The target is a MarR family protein from Hyphomicrobiales, and the binder is a nanobody (VHH).

Target sequence: MRLLHFMLKTDAWRDLSANARAGYIEIASRYSGRNNGSISYSVREMAEALHVSKQTAMRLLAELQEHGFIVQTKKGAFSVKTERHASEWRLTEYPCDKTGALASKDFTRW

Starting nanobody: EVQLVESGGGLVQAGGSLGLSCSASGLDSKYYRFGWYRQAPGKQREFVARIGRNNYTAYADTVKGRFTISRDNAKNTVYLQMNSLKPEDTAVYYCSSKRLLEPPYWGQGTLVTVSS

Folding the sequences together gives this model.
């Protein structure tokens, strides 16, 4: 996994809470180079990885979205009739592998 | 309708201090990044200070150590404490608010004059 030095210098990154930065690293560690836009990461997985409550993990995912680092591309779901699936994410620092769109880098316009 | 209203400007002697306020209405300040900008006569508007949603602060080099930005979300208000004022700090000071993917909002400005 690589973090762009440019991204780490932005005010958006510097305004992230420590746990939100760790949460970004958790999601970005699943980027394969070919799966941006379909990176799976659930609230439960984040809560476990960061040793926080599910409520806190939800807040961290919202914080990352509101600072422009990730975009939800698929809502997570659970039901008796369908299998549980995690939310899917696009990292804005990279092009989208699902659509071919260029990196939006929304954090630069934060 | 969003409104940002600056107050606290005035005339002050060099070496003095002045506190500016920016009262926001029509928005919930906790979702916004805020900034102070200034414009001297005949010059371009320049960045002074910025405060993020999680209180990260950034300052222009010319004001570091002298100015402090802060916020009180319960009062929907942003502050700029200006110490050790210099004549070159004379300008109209503008408050600005910004949220991801929205254009910024601007106040009408408050004049600060620093006399020698």
């Amino acid at each position: 996994m690589r973090l762009l030095h440019f991204m780490l210098k932005t005010d958006a990154w510097r305004d992230l809470s420590a746990n939100a930065r760790a949460g970004y690293i958790e999601i970005a560690s699943r980027y394969s180079g070919r799966n941006n836009g379909s990176i799976s990461y659930s609230v439960r997985e984040m809560a476990e990885a960061l040793h926080v409550s599910k409520q806190t993990a939800m807040r961290l995912l919202a914080e990352l979205q509101e600072h422009g680092f990730i975009v939800q591309t698929k809502k997570g779901a659970f039901s008796v009739k369908t299998e549980r699936h995690a939310s899917e994410w696009r990292l804005t620092e990279y092009p989208c592998d699902k659509t071919g769109a260029l990196a939006s880098k929304d954090f630069t316009r934060w | 309708e969003v409104q940002l209203v600056e107050s606290g400007g005035g005339l002050v002697q060099a070496g003095g201090s002045l506190g500016l306020s920016c009262s926001a209405s029509g928005l919930d300040s906790k979702y916004y990044r805020f900034g102070w900008y200034r414009q001297a006569p005949g010059k371009q508007r320049e960045f002074v200070a910025r405060i993020g949603r999680n209180n990260y602060t950034a300052y222009a080099d010319t004001v570091k150590g002298r100015f402090t930005i802060s916020r009180d979300n319960a009062k929907n208000t942003v502050y700029l404490q200006m110490n050790s004022l210099k004549p070159e700090d004379t300008a109209v000071y503008y408050c600005s608010s910004k949220r991801l993917l929205e254009p910024p909002y601007w106040g009408q400005g408050t004049l600060v004059t620093v006399s020698s």

The site is mostly helical, combining acidic target residues D11, D15, E63, E66 and D106 with R14, R109 and the terminal W110. Initially, the binder's CDR2 gathers around target D15, while CDR1 and CDR3 meet target W110. Numbering is sequential along each chain rather than by an antibody scheme, and residues belong to the binder unless marked as the target's. All structures and binding effects here are computed; none are measured.

## Mutant 1

As long as R to V at position 33 is included, the binder is predicted to track the starting design, our first reference, closely. Both side chains rest against target W110, suggesting that this CDR1 contact needs no charge. R33 stays.

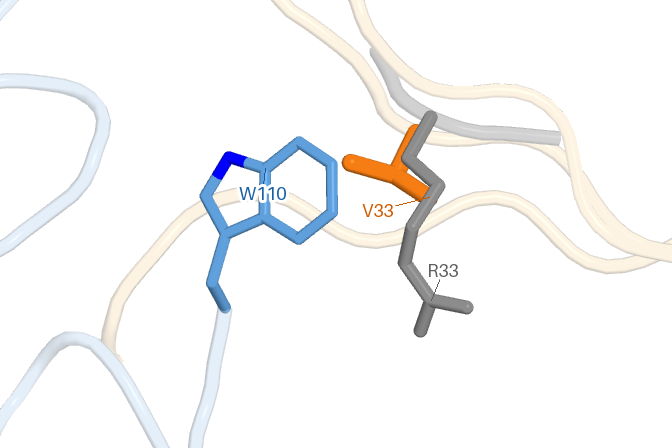
R to V at position 33 beside target W110, with the old side chain gray, the new one orange and the target blue. These views use one predicted model apiece and draw its polar contacts as dashes; the text counts only contacts that most of the models share.

## Mutant 2

R to K at position 33 with G to D at position 52 — predicted call: far worse. In the reference, R33 lies against target W110, and G52 grazes target D15 and W110. The mutant cannot be placed reliably. Aspartate may crowd this spot and repel target D15, but the two effects are not separated. Neither replacement is kept.

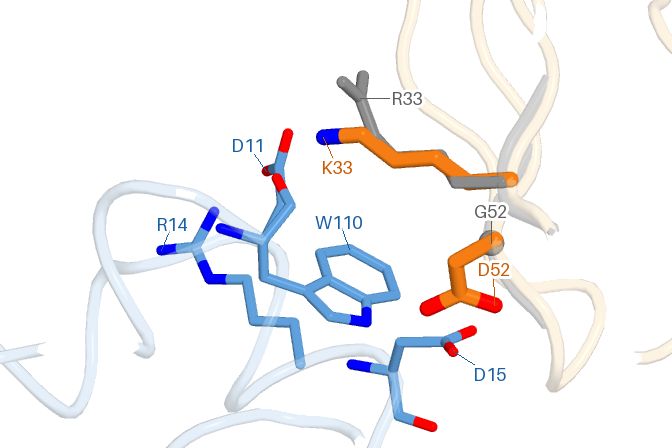
The replacements at 33 and 52, overlaid on the reference pose near target D11, R14, D15 and W110.

## Mutant 3

Y to D at position 56, when placed in the reference, shifts predicted binding very unfavorably. Y56 lies across target D11, R14 and D15, hydrogen bonding to R14 and, through its backbone, to D15. With aspartate, no dependable binding arrangement emerges, plausibly because a broad ring gives way to a negative charge beside two acids. Y56 stays.

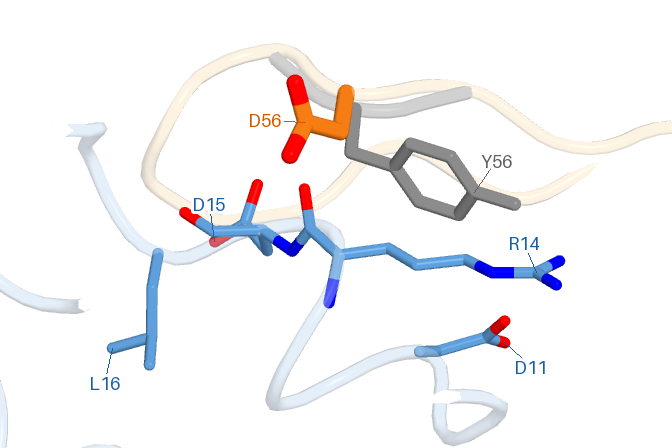
Y to D at position 56, overlaid on the reference pose near target D11, R14, D15 and L16.

## Mutant 4

In the presence of T to A at position 57, modelled binding appears unaffected. Neither residue makes lasting contact with the target, which probably explains the tolerance. The reference is unchanged.

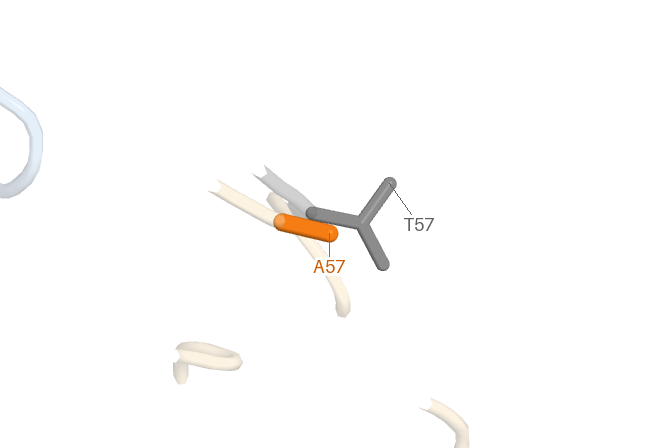
T to A at position 57, with no target residue close enough to draw.

## Mutant 5

If R to L at position 53 is introduced, the predicted verdict is improvement. Leucine keeps the backbone hydrogen bond to target D15 and settles against target H67. Arginine's salt bridge to target E66 goes, but R99 in CDR3 now forms one. The binder thus seems to gain nonpolar contact while still pairing that acid. This mutant becomes the reference.

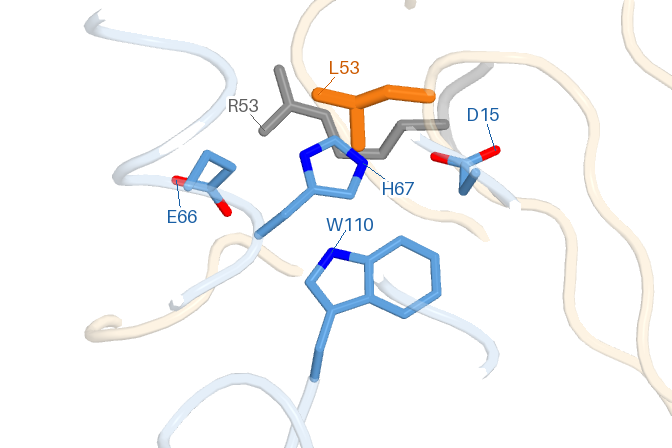
R to L at position 53, with target D15, E66, H67 and W110.

## Mutant 6

As long as N to G at position 55 is included, the binder is expected to perform much like the reference. Both residues hydrogen bond to target D15 through their backbone, so the side chain looks dispensable. The replacement is not adopted here.

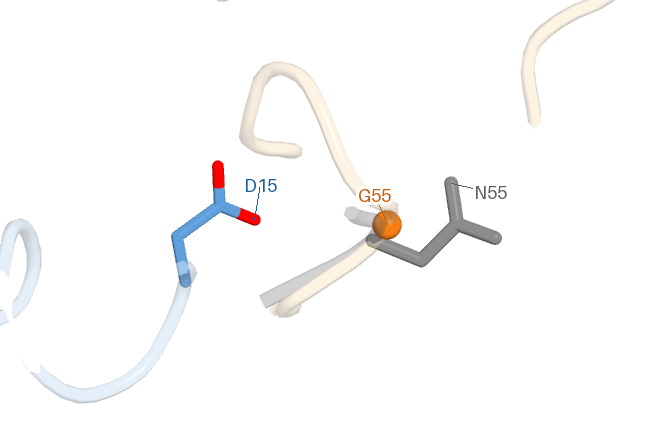
N to G at position 55 beside target D15.

## Mutant 7

R to V at position 33 with R to S at position 99 — predicted call: worse. Valine still touches target W110 but lacks the hydrogen bond that R33 now makes to its backbone. Serine gives up the salt bridge to target E66. Since valine was tolerated earlier, the lost bridge is the likelier cause, although the reference has since changed. The pair is dropped.

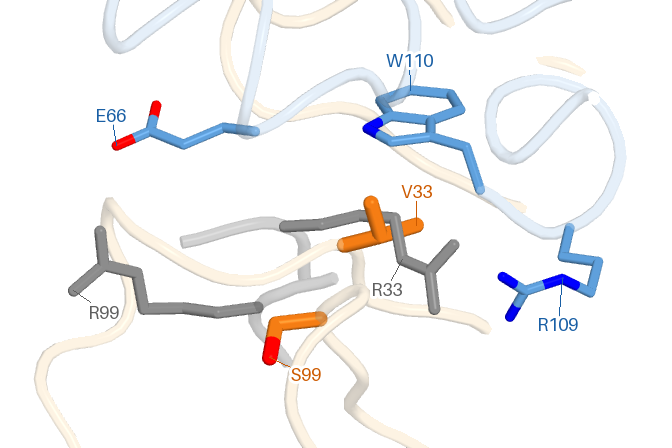
The replacements at 33 and 99, with target E66, R109 and W110.

## Mutant 8

T to A at position 57, when placed in the reference that now carries L53, leaves predicted binding about where it was. Again, neither side chain engages the target steadily. T57 stays.

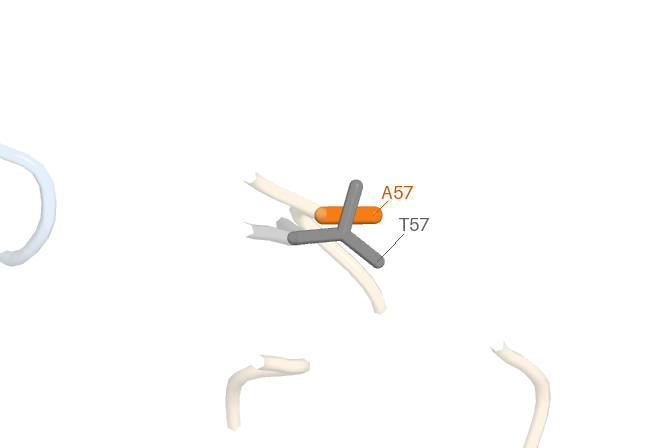
T to A at position 57, with no target residue within drawing range.

## Mutant 9

In the presence of R to V at position 33 and N to G at position 55, modelled binding appears enhanced. G55 preserves the backbone bond to target D15. V33 still leans on target W110, and the hydrogen bond to that residue's backbone passes from R33 to R50.

Smaller neighbors may let R50 settle there. Each replacement was neutral alone, valine on an earlier reference, so neither can claim the gain. Both enter the reference.

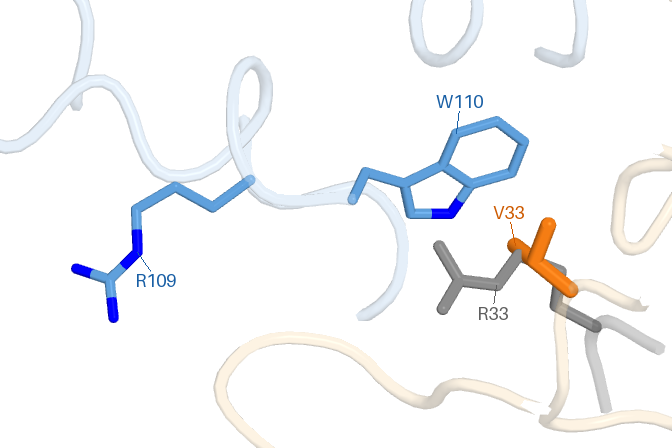
R to V at position 33, with target R109 and W110.

## Mutant 10

If R to Q at position 50 and R to H at position 99 are introduced, the predicted verdict is severe impairment. R50 presses against target W110 and bonds to its backbone, whereas glutamine only brushes target D11 and W110. Histidine loses R99's packing and salt bridge with target E66.

L53 also leaves target W110, and K98 loses its bond to the backbone of target R109. Long, positive side chains seem to suit this acidic site, though the blame cannot be divided. Both arginines stay.

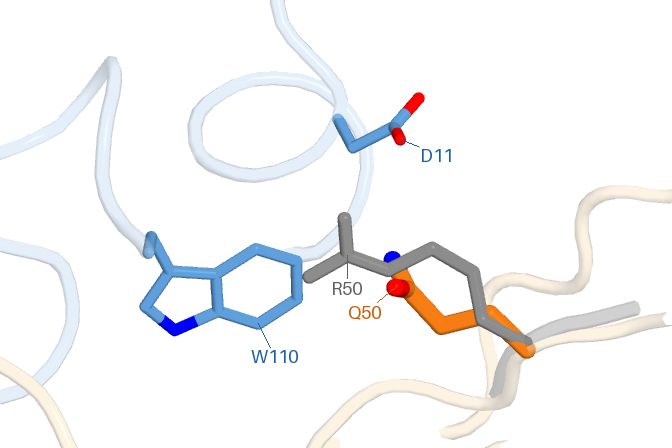
R to Q at position 50, with target D11 and W110.

## Mutant 11

As long as L to I at position 53 and L to V at position 100 are included, the binder is predicted to fall far short of the reference. Isoleucine retains contact with target D15 and H67 but loses E66 and W110. Valine retains target E66 and D106 but loses G68 and W110. R50's bond to target W110 also disappears.

Both new side chains are still hydrophobic but branch closer to the backbone, which suggests that shape and reach matter. Both leucines stay.

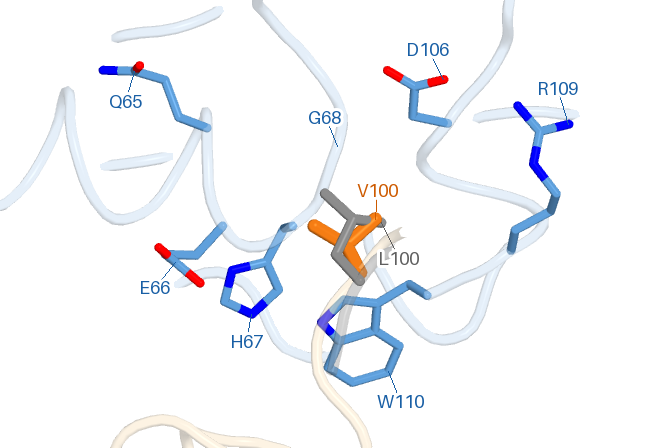
L to V at position 100, with target residues including E66, G68, D106 and W110.

## Mutant 12

G to L at position 52 with Y to Q at position 56 — predicted call: far worse. The model finds no trustworthy placement, so the new contacts are unknown. Leucine may not fit where glycine skims target D15 and W110, and glutamine lacks the ring that covers target D11, R14 and D15. Either could be responsible, and neither is kept.

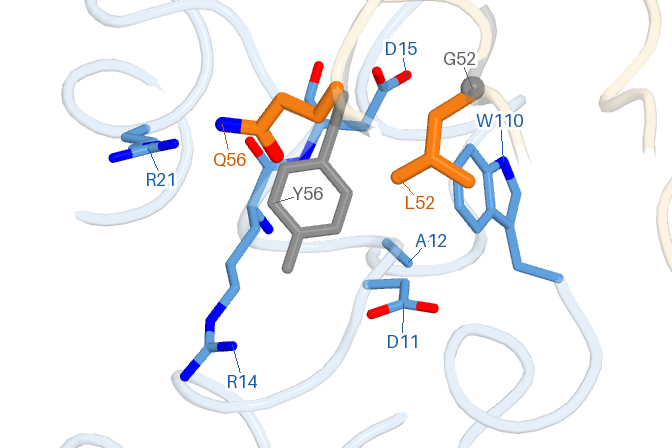
The replacements at 52 and 56, overlaid on the reference pose near target residues including D11, R14, D15 and W110.

## Mutant 13

A to K at position 58 and L to G at position 101, when placed in the reference, shift predicted binding favorably. Alanine scarcely reaches target D11, while lysine forms a salt bridge with it. Glycine surrenders L101's contact with target D106, but K98 gains target W110, and L100 trades target G68 for R109.

The new charge pair, a resettled CDR3 or both could account for the gain. This mutant becomes the reference.

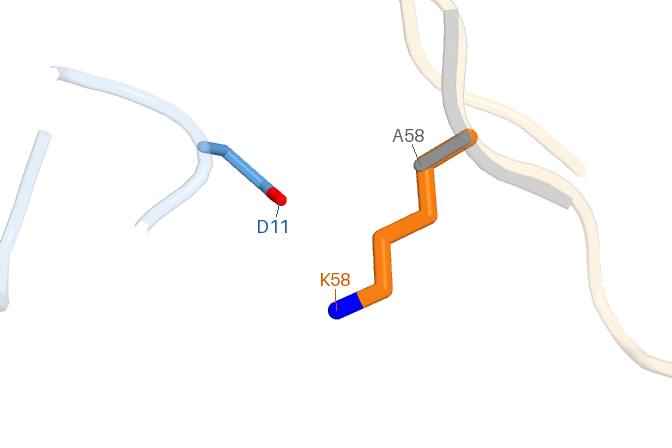
A to K at position 58 beside target D11.

## Mutant 14

In the presence of L to H at position 53 and Y to N at position 56, modelled binding appears greatly diminished. Histidine adds a hydrogen bond to target W110 but loses leucine's contact with target E66. Asparagine holds target R14 and D15 but misses D11, and K98 slips off target W110. The added bond apparently cannot offset the lost packing. Neither replacement is kept.

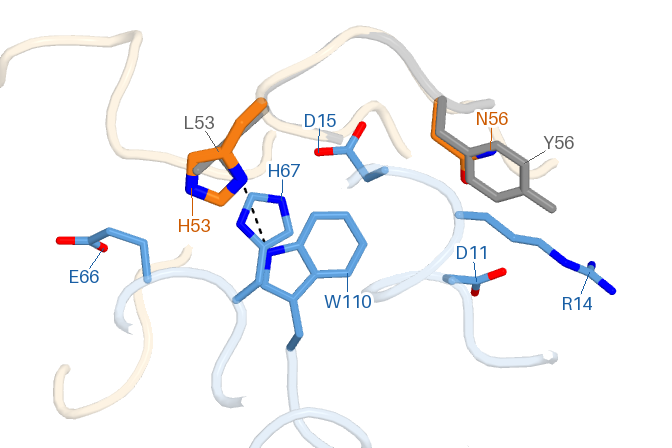
The replacements at 53 and 56, with target D11, R14, D15, E66, H67 and W110.

## Mutant 15

If V to R at position 33 and Y to N at position 56 are introduced, the predicted verdict is a large impairment. N56 again misses target D11. R33 regains its bond to the backbone of target W110, while R50 loses both its bond and its packing there, as though the arginines compete. K98's bond to target R109 goes too. The reference stands.

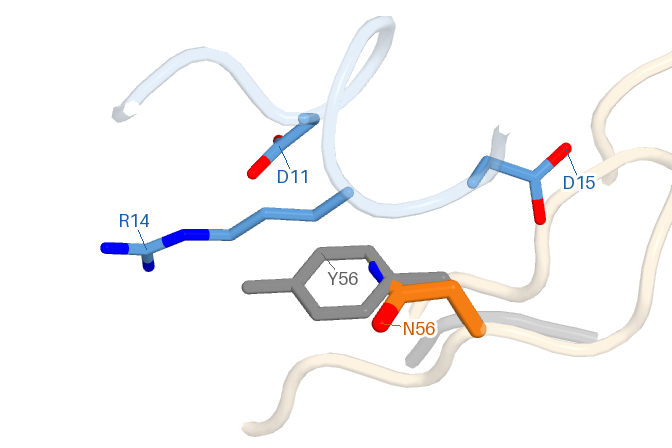
Y to N at position 56, with target D11, R14 and D15.

## Mutant 16

As long as Y to N at position 56 and G to L at position 101 are included, the binder is expected to underperform the reference. L101 recovers target D106, L100 returns from target R109 to G68, and Y31 meets target E66. However, K98 leaves target W110, and N56 lacks tyrosine's contact with target D11.

All three N56 mutants fare worse, which implicates the missing ring, although asparagine is never tested alone. Neither replacement is kept.

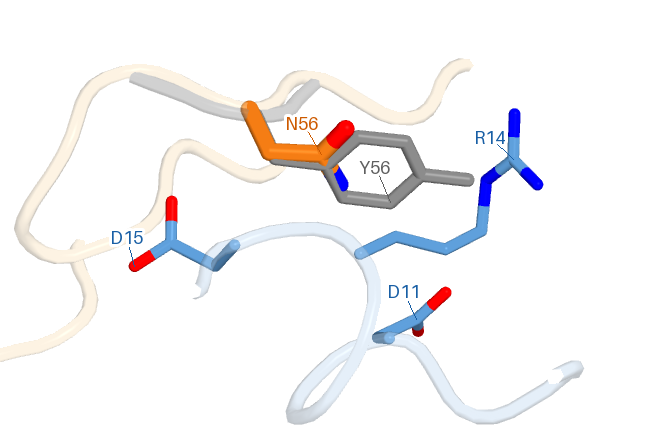
Y to N at position 56 beside target D11, R14 and D15.

## What the target wants

The best design is mutant 13, with a confidently modelled interface and predicted binding far better than the start. It carries R to V at position 33, R to L at 53, N to G at 55, A to K at 58 and L to G at 101.

Final nanobody: EVQLVESGGGLVQAGGSLGLSCSASGLDSKYYVFGWYRQAPGKQREFVARIGLNGYTKYADTVKGRFTISRDNAKNTVYLQMNSLKPEDTAVYYCSSKRLGEPPYWGQGTLVTVSS

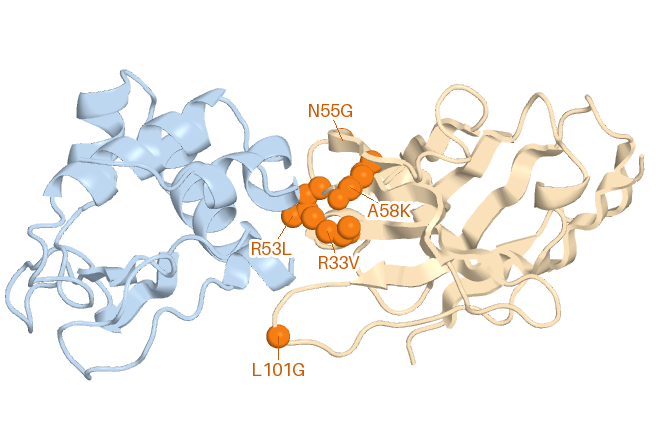
The final complex, with the target pale blue, the binder pale orange and side chains that differ from the start as orange spheres.

The predictions favor a CDR2 whose backbone, from 53 to 56, hydrogen bonds to target D15, with N54 also bonding to target E63 and the aromatic Y56 spanning target D11, R14 and D15. Around target W110 they favor nonpolar contact from V33, L53 and L100. Long, positive side chains complete the interface: R50 and K58 pair with target D11, R99 pairs with target E66, and R50 and K98 bond to the backbone of target W110 and R109, respectively. Small residues are tolerated at 55 and 57, and at 101 alongside K58.

The predictions argue against smaller polar or acidic residues at 56. On the evidence of paired replacements only, they also discourage enlarging G52, removing the arginines at 50 and 99, restoring arginine at 33, and exchanging the leucines at 53 and 100 for side chains that branch nearer the backbone.